# Designing a nanobody against GFA

The target is the glutathione-dependent formaldehyde-activating protein (GFA) from Alphaproteobacteria.

Target sequence: MKSPMTGGCLCGAVRYEASGQPAMQGVCHCRNCQKQAGTAFSMIVGVPEAAVTVSGTPATYIDHGESGNEVRREFCATCGSPLFSKVAAMPGMVFIKAGTLDDTSGFAPAFQVWAKSRQDWIDLGAVPAFDTNPG

Starting nanobody, numbered sequentially along the chain: QLQLVETGGGLVKPGGSLRLSCVVSGFDLDDIYAAWVRQAPGKELEWVSSIVVVNGITYYEDSVKGRFTISTDNAKNTLYLQMSSLKPEDTAVYYCARIDPEDFYEMYWGQGTQVTVSS

The predicted pose of the binder on its target:
């Protein structure tokens, strides 16, 4: 990934800059991610929250995983673009929606999770896939 | 019961080295992602390093890159953090963590091990 990573929402009201390298890059096929992103799957880049500077104020929707853990889904209140997810179980981490990056050419997912919810026409090749649980 | 136990912390002078270990007990782990996080006194939790266990891809926070190395020994069900060129700002409680592969939003935590870098 090119550093710093820059991006923002469709209308430009919310912009961000993340320094350093990603802590993780992945794809999630779960139904909540499909609905929240409005896509076949969510593409995420995990970065330390302290490395992220945000201009503008995103709106928040409070969601929960199957375990009941809080997920804060942040999006632009003006144009609706989903931007960030913050998971209570992973404090200090921010998951950037990779489609909002200015330069998407460096996105290289290391894994895909919730593959049992993967839409049948999607094939991510050799990227390791887990149904929900790799074991 | 799944448990994660960190060891290897201690007092070390600036420039020194330590190796932290995190032994998982109760189950064999087939993890997607394991990590070291730390908390300095009066500070928020800070991600340090992570590894995608199945393919060995590693990530590092910029301040530790080149000084710290994350690794696993799957035969021993153990995660490591080799720390070198330690600085006073590395002083913290270090925790190992893993993400529940059934729910990407759930992590399991160890008890933590204290690292103190002081002259």
């Amino acid at each position: 990934m090119k550093s710093p990573m820059t991006g923002g929402c469709l209308c430009g009201a919310v912009r961000y800059e993340a320094s350093g390298q990603p802590a993780m890059q992945g794809v999630c096929h779960c139904r909540n991610c499909q609905k929240q992103a409005g896509t076949a799957f969510s593409m995420i880049v995990g970065v330390p929250e302290a490395a992220v500077t945000v201009s503008g104020t995103p709106a928040t929707y409070i969601d929960h995983g199957e375990s009941g853990n809080e997920v804060r889904r942040e999006f632009c209140a003006t144009c609706g673009s989903p931007l960030f997810s913050k998971v209570a179980a992973m404090p200090g981490m921010v998951f950037i929606k990779a489609g909002t990056l200015d330069d998407t050419s460096g996105f290289a997912p290391a894994f895909q999770v919730w593959a049992k919810s993967r839409q049948d026409w999607i094939d991510l090749g050799a990227v390791p896939a887990f149904d929900t649980n790799p074991g | 019961q799944l448990q994660l136990v960190e060891t290897g912390g201690g007092l070390v002078k600036p420039g020194g080295s330590l190796r932290l270990s995190c032994v998982v007990s109760g189950f064999d782990l087939d993890d997607i992602y394991a990590a070291w996080v730390r908390q300095a006194p009066g500070k928020e939790l800070e991600w340090v390093s992570s590894i995608v266990v199945v393919n060995g891809i590693t990530y590092y926070e910029d301040s530790v890159k080149g000084r710290f190395t994350i690794s696993t020994d799957n035969a021993k069900n153990t995660l490591y953090l080799q720390m070198s060129s330690l600085k006073p700002e590395d002083t913290a409680v270090y925790y190992c963590a893993r993400i529940d592969p059934e729910d990407f939003y759930e992590m399991y935590w160890g008890q933590g091990t204290q690292v103190t870098v002081s002259s």

All structures and binding outcomes here are computed predictions, not measurements.

## Candidate 1

Binder I32 rests on target F111 and F130, I99 meets target M90, E102 grazes target W114, and D103 hydrogen-bonds to target E66 and S67. What does I32->Y/I99->F/E102->S/D103->G do?

Prediction: Modelled affinity is lower, so the starting design remains the running best. No reliable pose emerges. Losing the aspartate's hydrogen bonds may contribute, but no single change can be blamed.

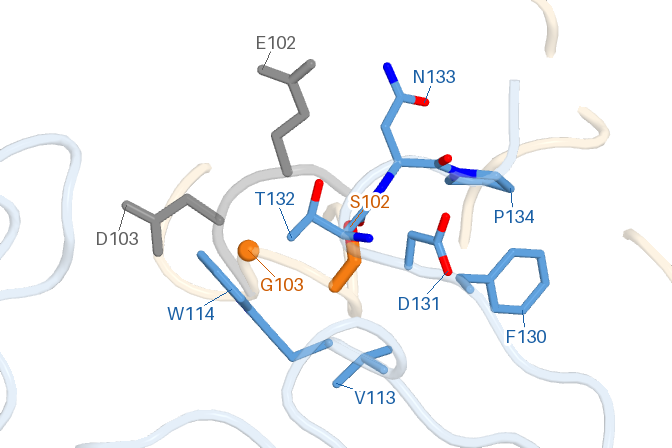
E102->S/D103->G near target W114, T132 and N133, with old side chains gray, new ones orange and target residues blue. Here and below, any dashes link polar atoms that lie close in one sampled model; the text goes by what most predictions agree on, which may be fewer bonds.

## Candidate 2

In the binder's CDR2, N55 hydrogen-bonds to the backbone of target A110, and Y59 lies across target P22, A23 and M24. How does N55->Y/Y59->G fare?

Prediction: The modelled interface deteriorates sharply, and the binder cannot be placed with confidence. Giving up both an amide's hydrogen bond and a ring's packing probably loosens CDR2.

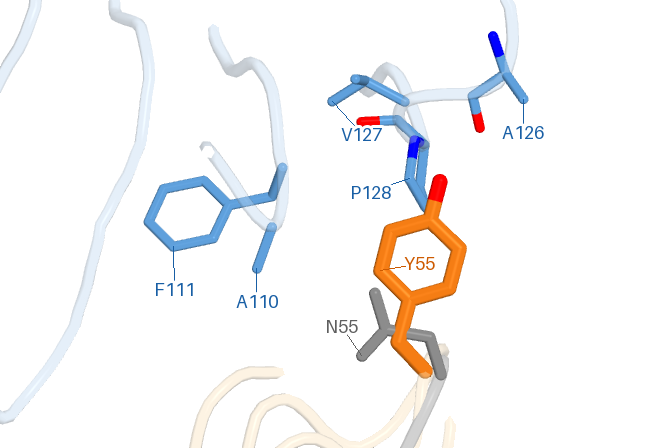
N55->Y beside target A110, F111 and P128.

## Candidate 3

Binder E106, in CDR3, only brushes target S67, N69 and A89. Does removing its charge with E106->Q matter?

Prediction: Computed affinity is about the same, and the change is not kept. The glutamine hydrogen-bonds to target N69, apparently with little net benefit.

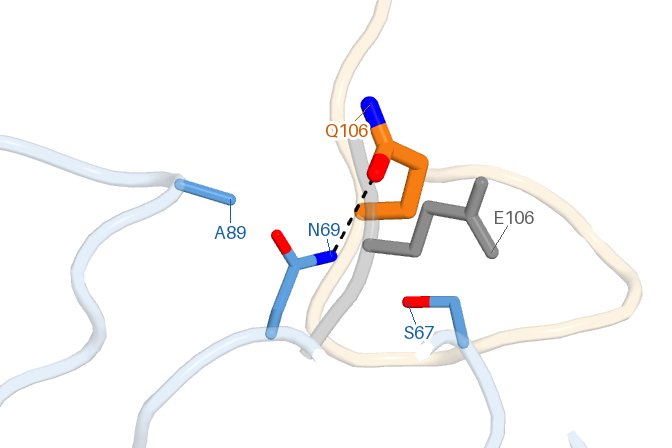
E106->Q near target S67, N69 and A89.

## Candidate 4

Binder I32 sits against target F111 and F130, while E102 skims target W114, T132 and N133. What follows from I32->Y/E102->S?

Prediction: Expected affinity is lower, and the pose is uncertain. This pair from candidate 1 is therefore unfavorable even with binder I99 and D103 intact, though either change could be responsible.

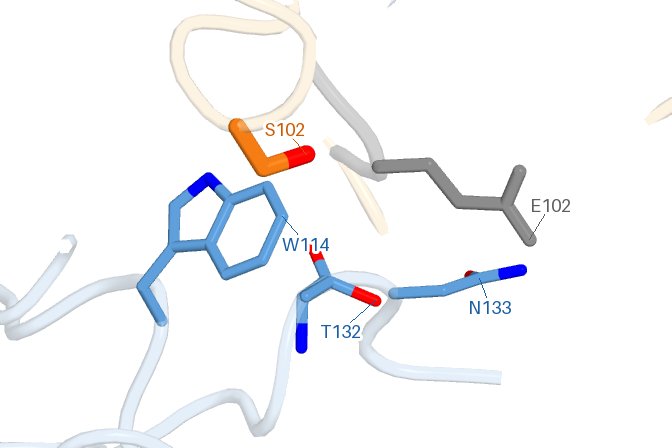
E102->S beside target W114, T132 and N133.

## Candidate 5

Binder Y33, in CDR1, touches target M24. Binder Y105, in CDR3, contacts target V71 and V87 and hydrogen-bonds to target R73. Where does Y33->L/Y105->W lead?

Prediction: The modelled interface improves, making this the running best. The leucine meets target F111, and the tryptophan meets target F95. These greasy aromatic residues may prefer the less polar partners.

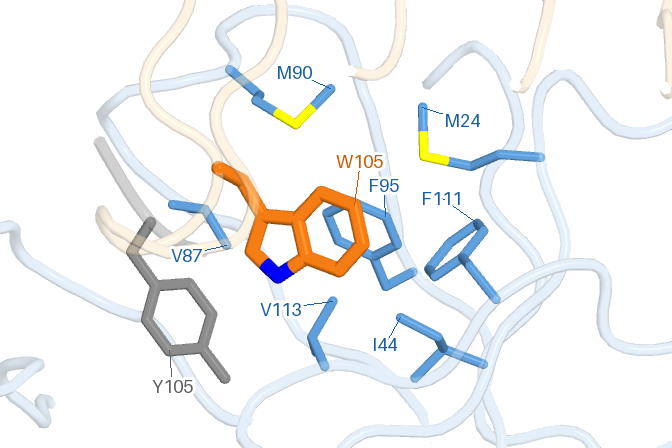
Y105->W among target I44, V87, M90 and F95.

## Candidate 6

Binder I32 now has no stable target contact, and V54, in CDR2, leans on target P128. What is the effect of I32->Y/V54->R?

Prediction: Predicted affinity is higher, and both changes carry forward. The arginine lies along target P128 and F130 and hydrogen-bonds to the target's A129 backbone, while the tyrosine only grazes F130. Binder E102 also gains contact with target V113 and W114. Arginine's reach is a plausible cause, though it is not tested alone.

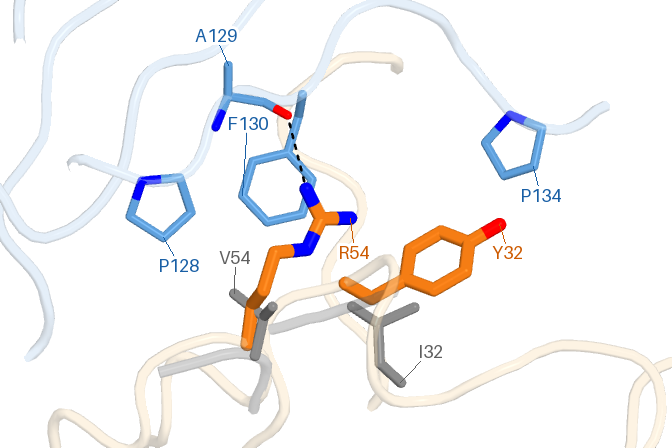
I32->Y/V54->R near target P128, A129, F130 and P134.

## Candidate 7

Binder E102 now nestles against target V113, W114 and F130 to T132, hydrogen-bonding to the target backbone at W114 and D131 to N133. What happens with E102->G?

Prediction: The modelled interface holds about level, and the running best stands. Glycine makes only faint contacts, but binder D103 gains packing with target C30 and a salt bridge to target R73. That may compensate, despite the like charge of target D63 nearby.

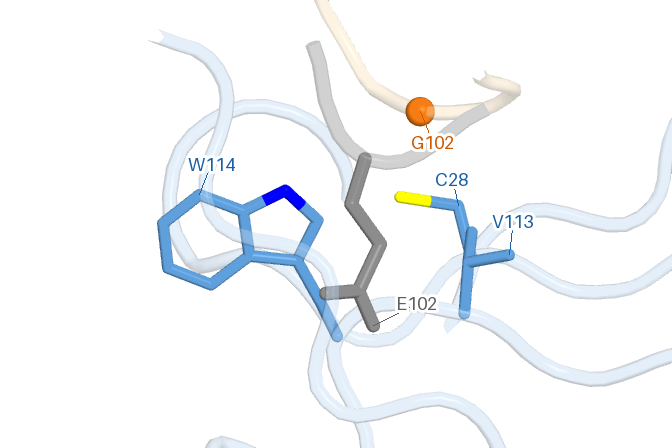
E102->G near target C28, V113 and W114.

## Candidate 8

Binder S50 hydrogen-bonds to the backbone of target A23, and Y59 covers target P22 to Q25, bonding to the latter's backbone. Binder V52 and P101 touch target F111 and V113, respectively. How does S50->R/V52->Y/Y59->F/P101->E turn out?

Prediction: Computed affinity is far lower, with no trustworthy pose. Larger side chains may crowd CDR2, and phenylalanine lacks tyrosine's hydrogen-bonding hydroxyl, but the effects cannot be separated.

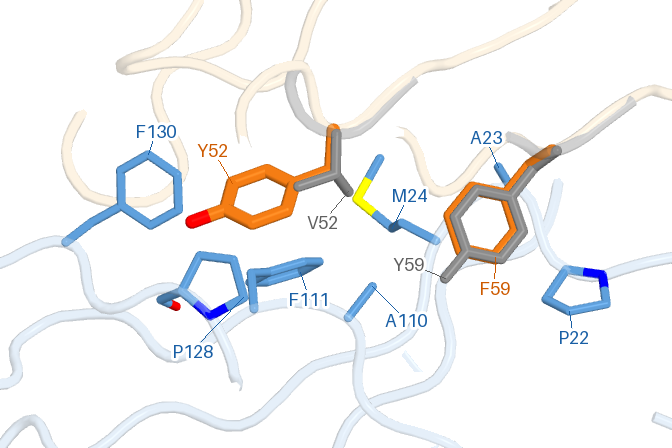
V52->Y/Y59->F near target P22, A23, M24, A110 and F111.

## Candidate 9

Binder E102 still has its hydrogen bonds to the target backbone, whereas D103 scarcely reaches target S67 and N69. What comes of E102->G/D103->R?

Prediction: Expected affinity hardly moves, so neither change is retained. The arginine finds no lasting partner, the glycine makes only light contact, and binder R54 leaves target F130. In this loop, the new charge seems to go unused.

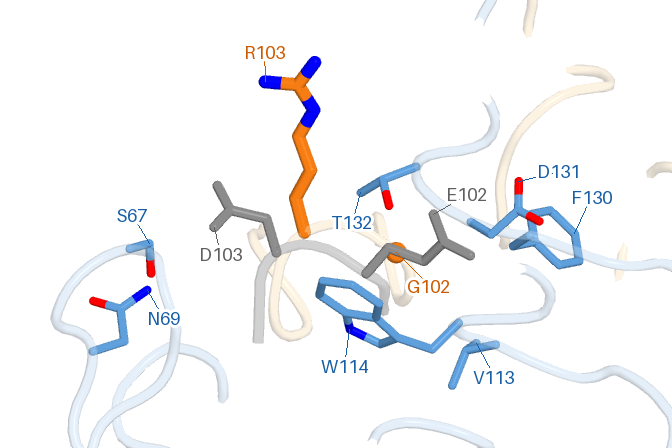
E102->G/D103->R near target S67, N69, W114 and D131.

## Candidate 10

Binder I57, I99 and P101 contact target A110, M90 and V113, respectively, and E102 bonds to the target backbone. What does I57->V/I99->Y/P101->F/E102->G bring?

Prediction: The modelled interface improves, and the whole set joins the running best. The phenylalanine settles among target M24, I44, M90, F95, F111 and V113, and the tyrosine spans target M24 and M90. The valine stays on target A110, the glycine brushes target W114, and binder W105 gives up target M24 and F111. Fuller aromatic coverage of this hydrophobic patch is the likely gain, perhaps eased by glycine's flexibility.

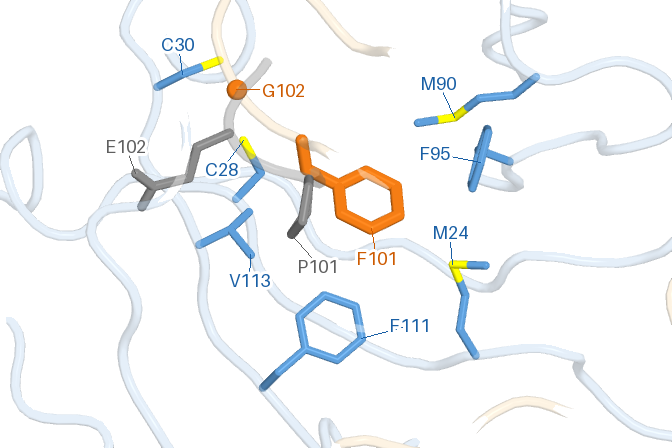
P101->F/E102->G among target M24, M90, F95, F111 and V113.

## Candidate 11

Binder S50 and N55 hydrogen-bond to the target backbone at A23 and A110. In CDR3, D103 rests on target W114, and F104 on target G65 and E66. How does the design respond to S50->G/N55->H/D103->E/F104->V?

Prediction: Modelled affinity is much lower, and the binder's placement is unreliable. Disrupted CDR2 hydrogen bonds and the loss of a ring could both contribute.

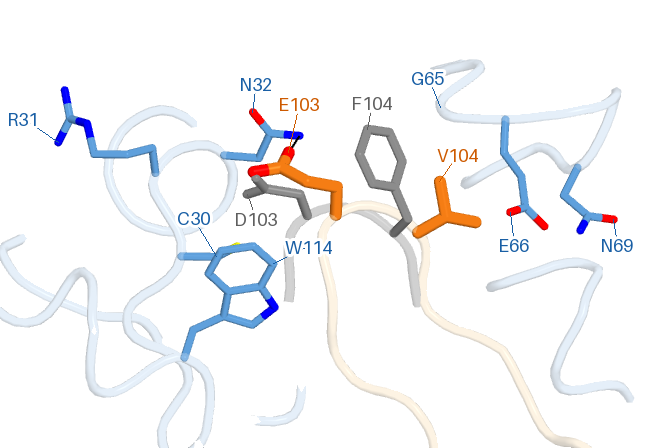
D103->E/F104->V near target G65, E66 and W114.

## Candidate 12

Binder V52 fits against target A110 and F111. What difference does the extra carbon of V52->L make?

Prediction: The modelled interface deteriorates greatly. Leucine touches the same target residues, so the contacts do not explain the drop. The site may need valine's compact shape.

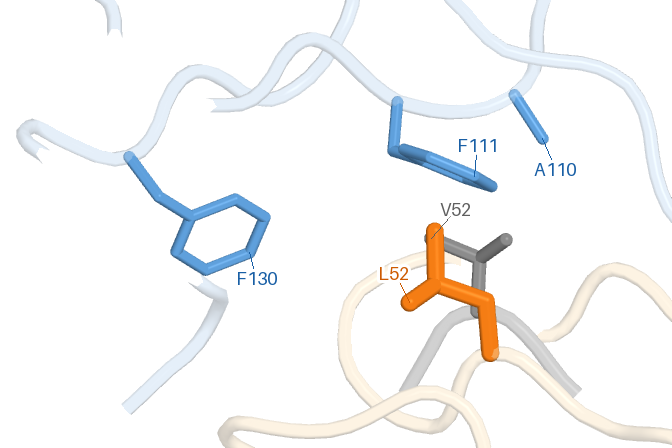
V52->L beside target A110, F111 and F130.

## Candidate 13

Binder D103 lies against target W114, in a loop that now carries Y99, F101 and G102. What does D103->R do here?

Prediction: Predicted affinity is higher, giving a new running best. The arginine presses against target E66 and P134, forming a salt bridge to the former and a hydrogen bond to the latter's backbone. Binder F101 adds a backbone hydrogen bond with target W114. The contrast with candidate 9 suggests that the remodelled loop brings arginine within reach of its partners.

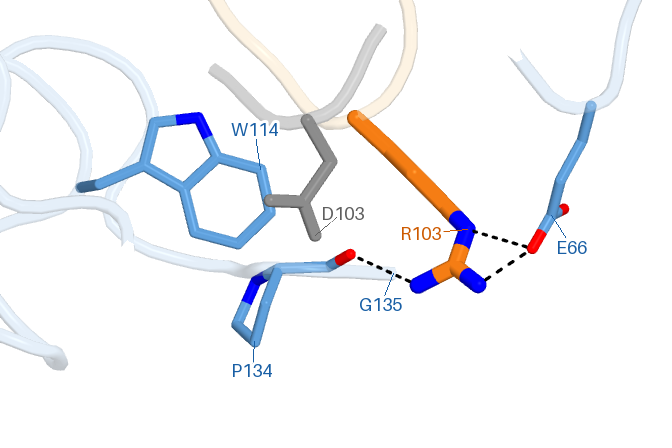
D103->R near target E66, W114, P134 and G135.

## Candidate 14

Binder D28, in CDR1, makes no consistent contact with the target. Does D28->T alter anything?

Prediction: Computed affinity is lower, so aspartate stays. Threonine also lacks a steady partner, and binder V52 loses touch with target F130. No direct contact accounts for this, though the loops may shift.

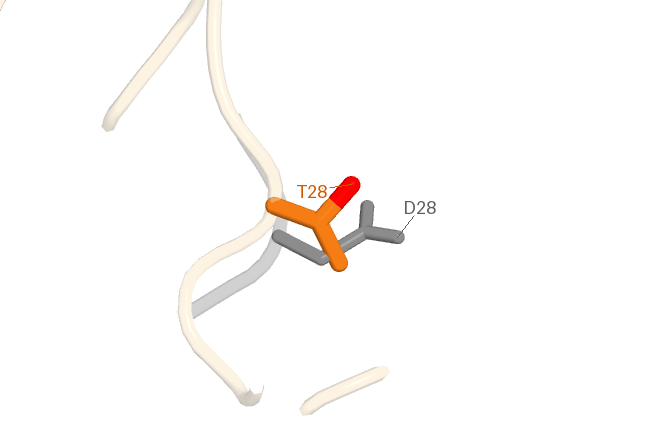
D28->T, with no target residue close enough to draw.

## Candidate 15

Binder R103 engages target E66 and P134, while E106 sits against target A89. What results from R103->G/E106->R?

Prediction: Expected affinity is far lower. Both new residues merely skim the target, and the salt bridge disappears. Binder W47 and V52 lose target M93 and F130, respectively, although Y32 gains target P134. Removing R103 seems the likeliest cause.

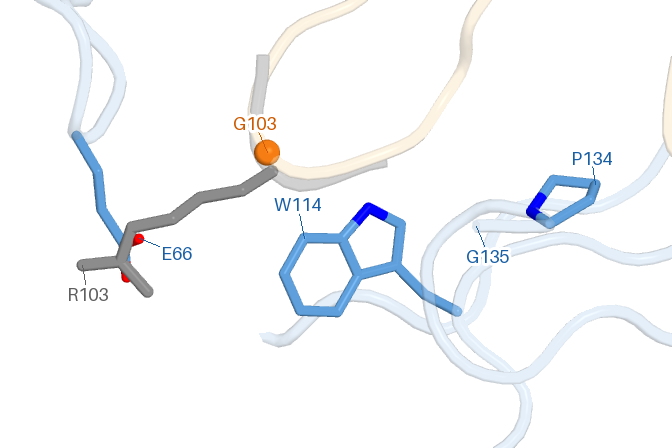
R103->G near target E66, W114 and P134.

## Candidate 16

Binder E106 touches target A89 in the running best. What about E106->R alone?

Prediction: The modelled interface is about as good as before, and glutamate is retained. The arginine hydrogen-bonds to the backbone of target G135, while gains and losses elsewhere appear to cancel. This points to R103->G as the main liability in candidate 15.

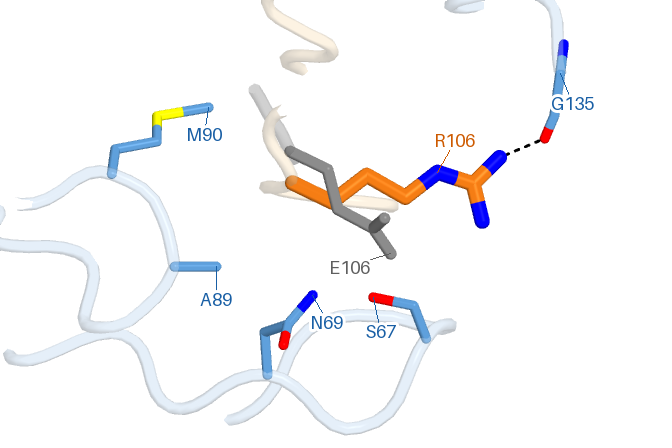
E106->R near target N69, A89 and G135.

## Candidate 17

Binder L33 contacts target M24, and F101 sits among target M24, M90, F95, F111 and V113. What happens when L33->Y/F101->P restores their starting identities?

Prediction: The modelled interface deteriorates severely, leaving no dependable pose, and both changes are dropped. Proline lacks the aromatic ring and a backbone NH, so it may leave the patch underfilled, but the tyrosine could also contribute.

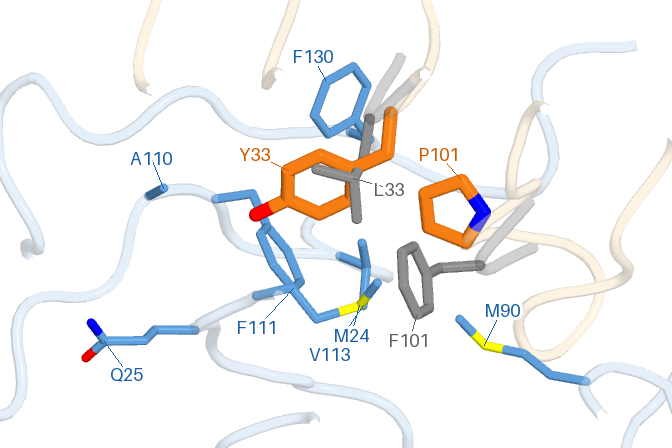
L33->Y/F101->P near target M24, M90, F111 and V113.

## What the predictions favor

The overall best is candidate 13, with far higher predicted affinity than the start and a confidently modelled interface. It carries I32->Y/Y33->L/V54->R/I57->V/I99->Y/P101->F/E102->G/D103->R/Y105->W.

Final sequence: QLQLVETGGGLVKPGGSLRLSCVVSGFDLDDYLAAWVRQAPGKELEWVSSIVVRNGVTYYEDSVKGRFTISTDNAKNTLYLQMSSLKPEDTAVYYCARYDFGRFWEMYWGQGTQVTVSS

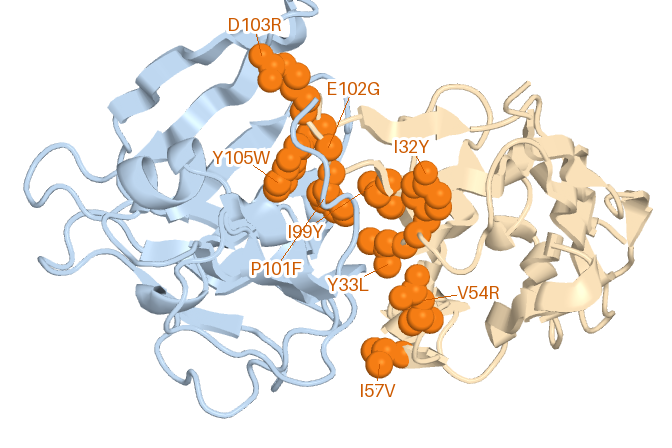
The final complex, with the target pale blue, the binder pale orange and side chains that differ from the start as orange spheres.

The predictions favor aromatic side chains at binder positions 99, 101 and 105, covering the target's hydrophobic patch around M24, M90, F95 and F111, although each arrives alongside other changes. With that loop in place, including G102, they favor arginine at binder 103, opposite target E66.

In CDR2, they favor compact V52 against target A110 and F111, small polar S50 and N55 bonding to the target backbone, and aromatic Y59 along target P22 to Q25. Of these, only V52 is tested alone. Framework W47 adds packing on target A23, P48 and M93, while binder position 106 tolerates glutamate, glutamine or arginine.

The predictions argue against enlarging binder V52, stripping the side chain from R103, reverting L33 and F101 together, or making combined changes that disturb S50, N55 or Y59. Even binder D28, without a steady target contact, is preferred over threonine.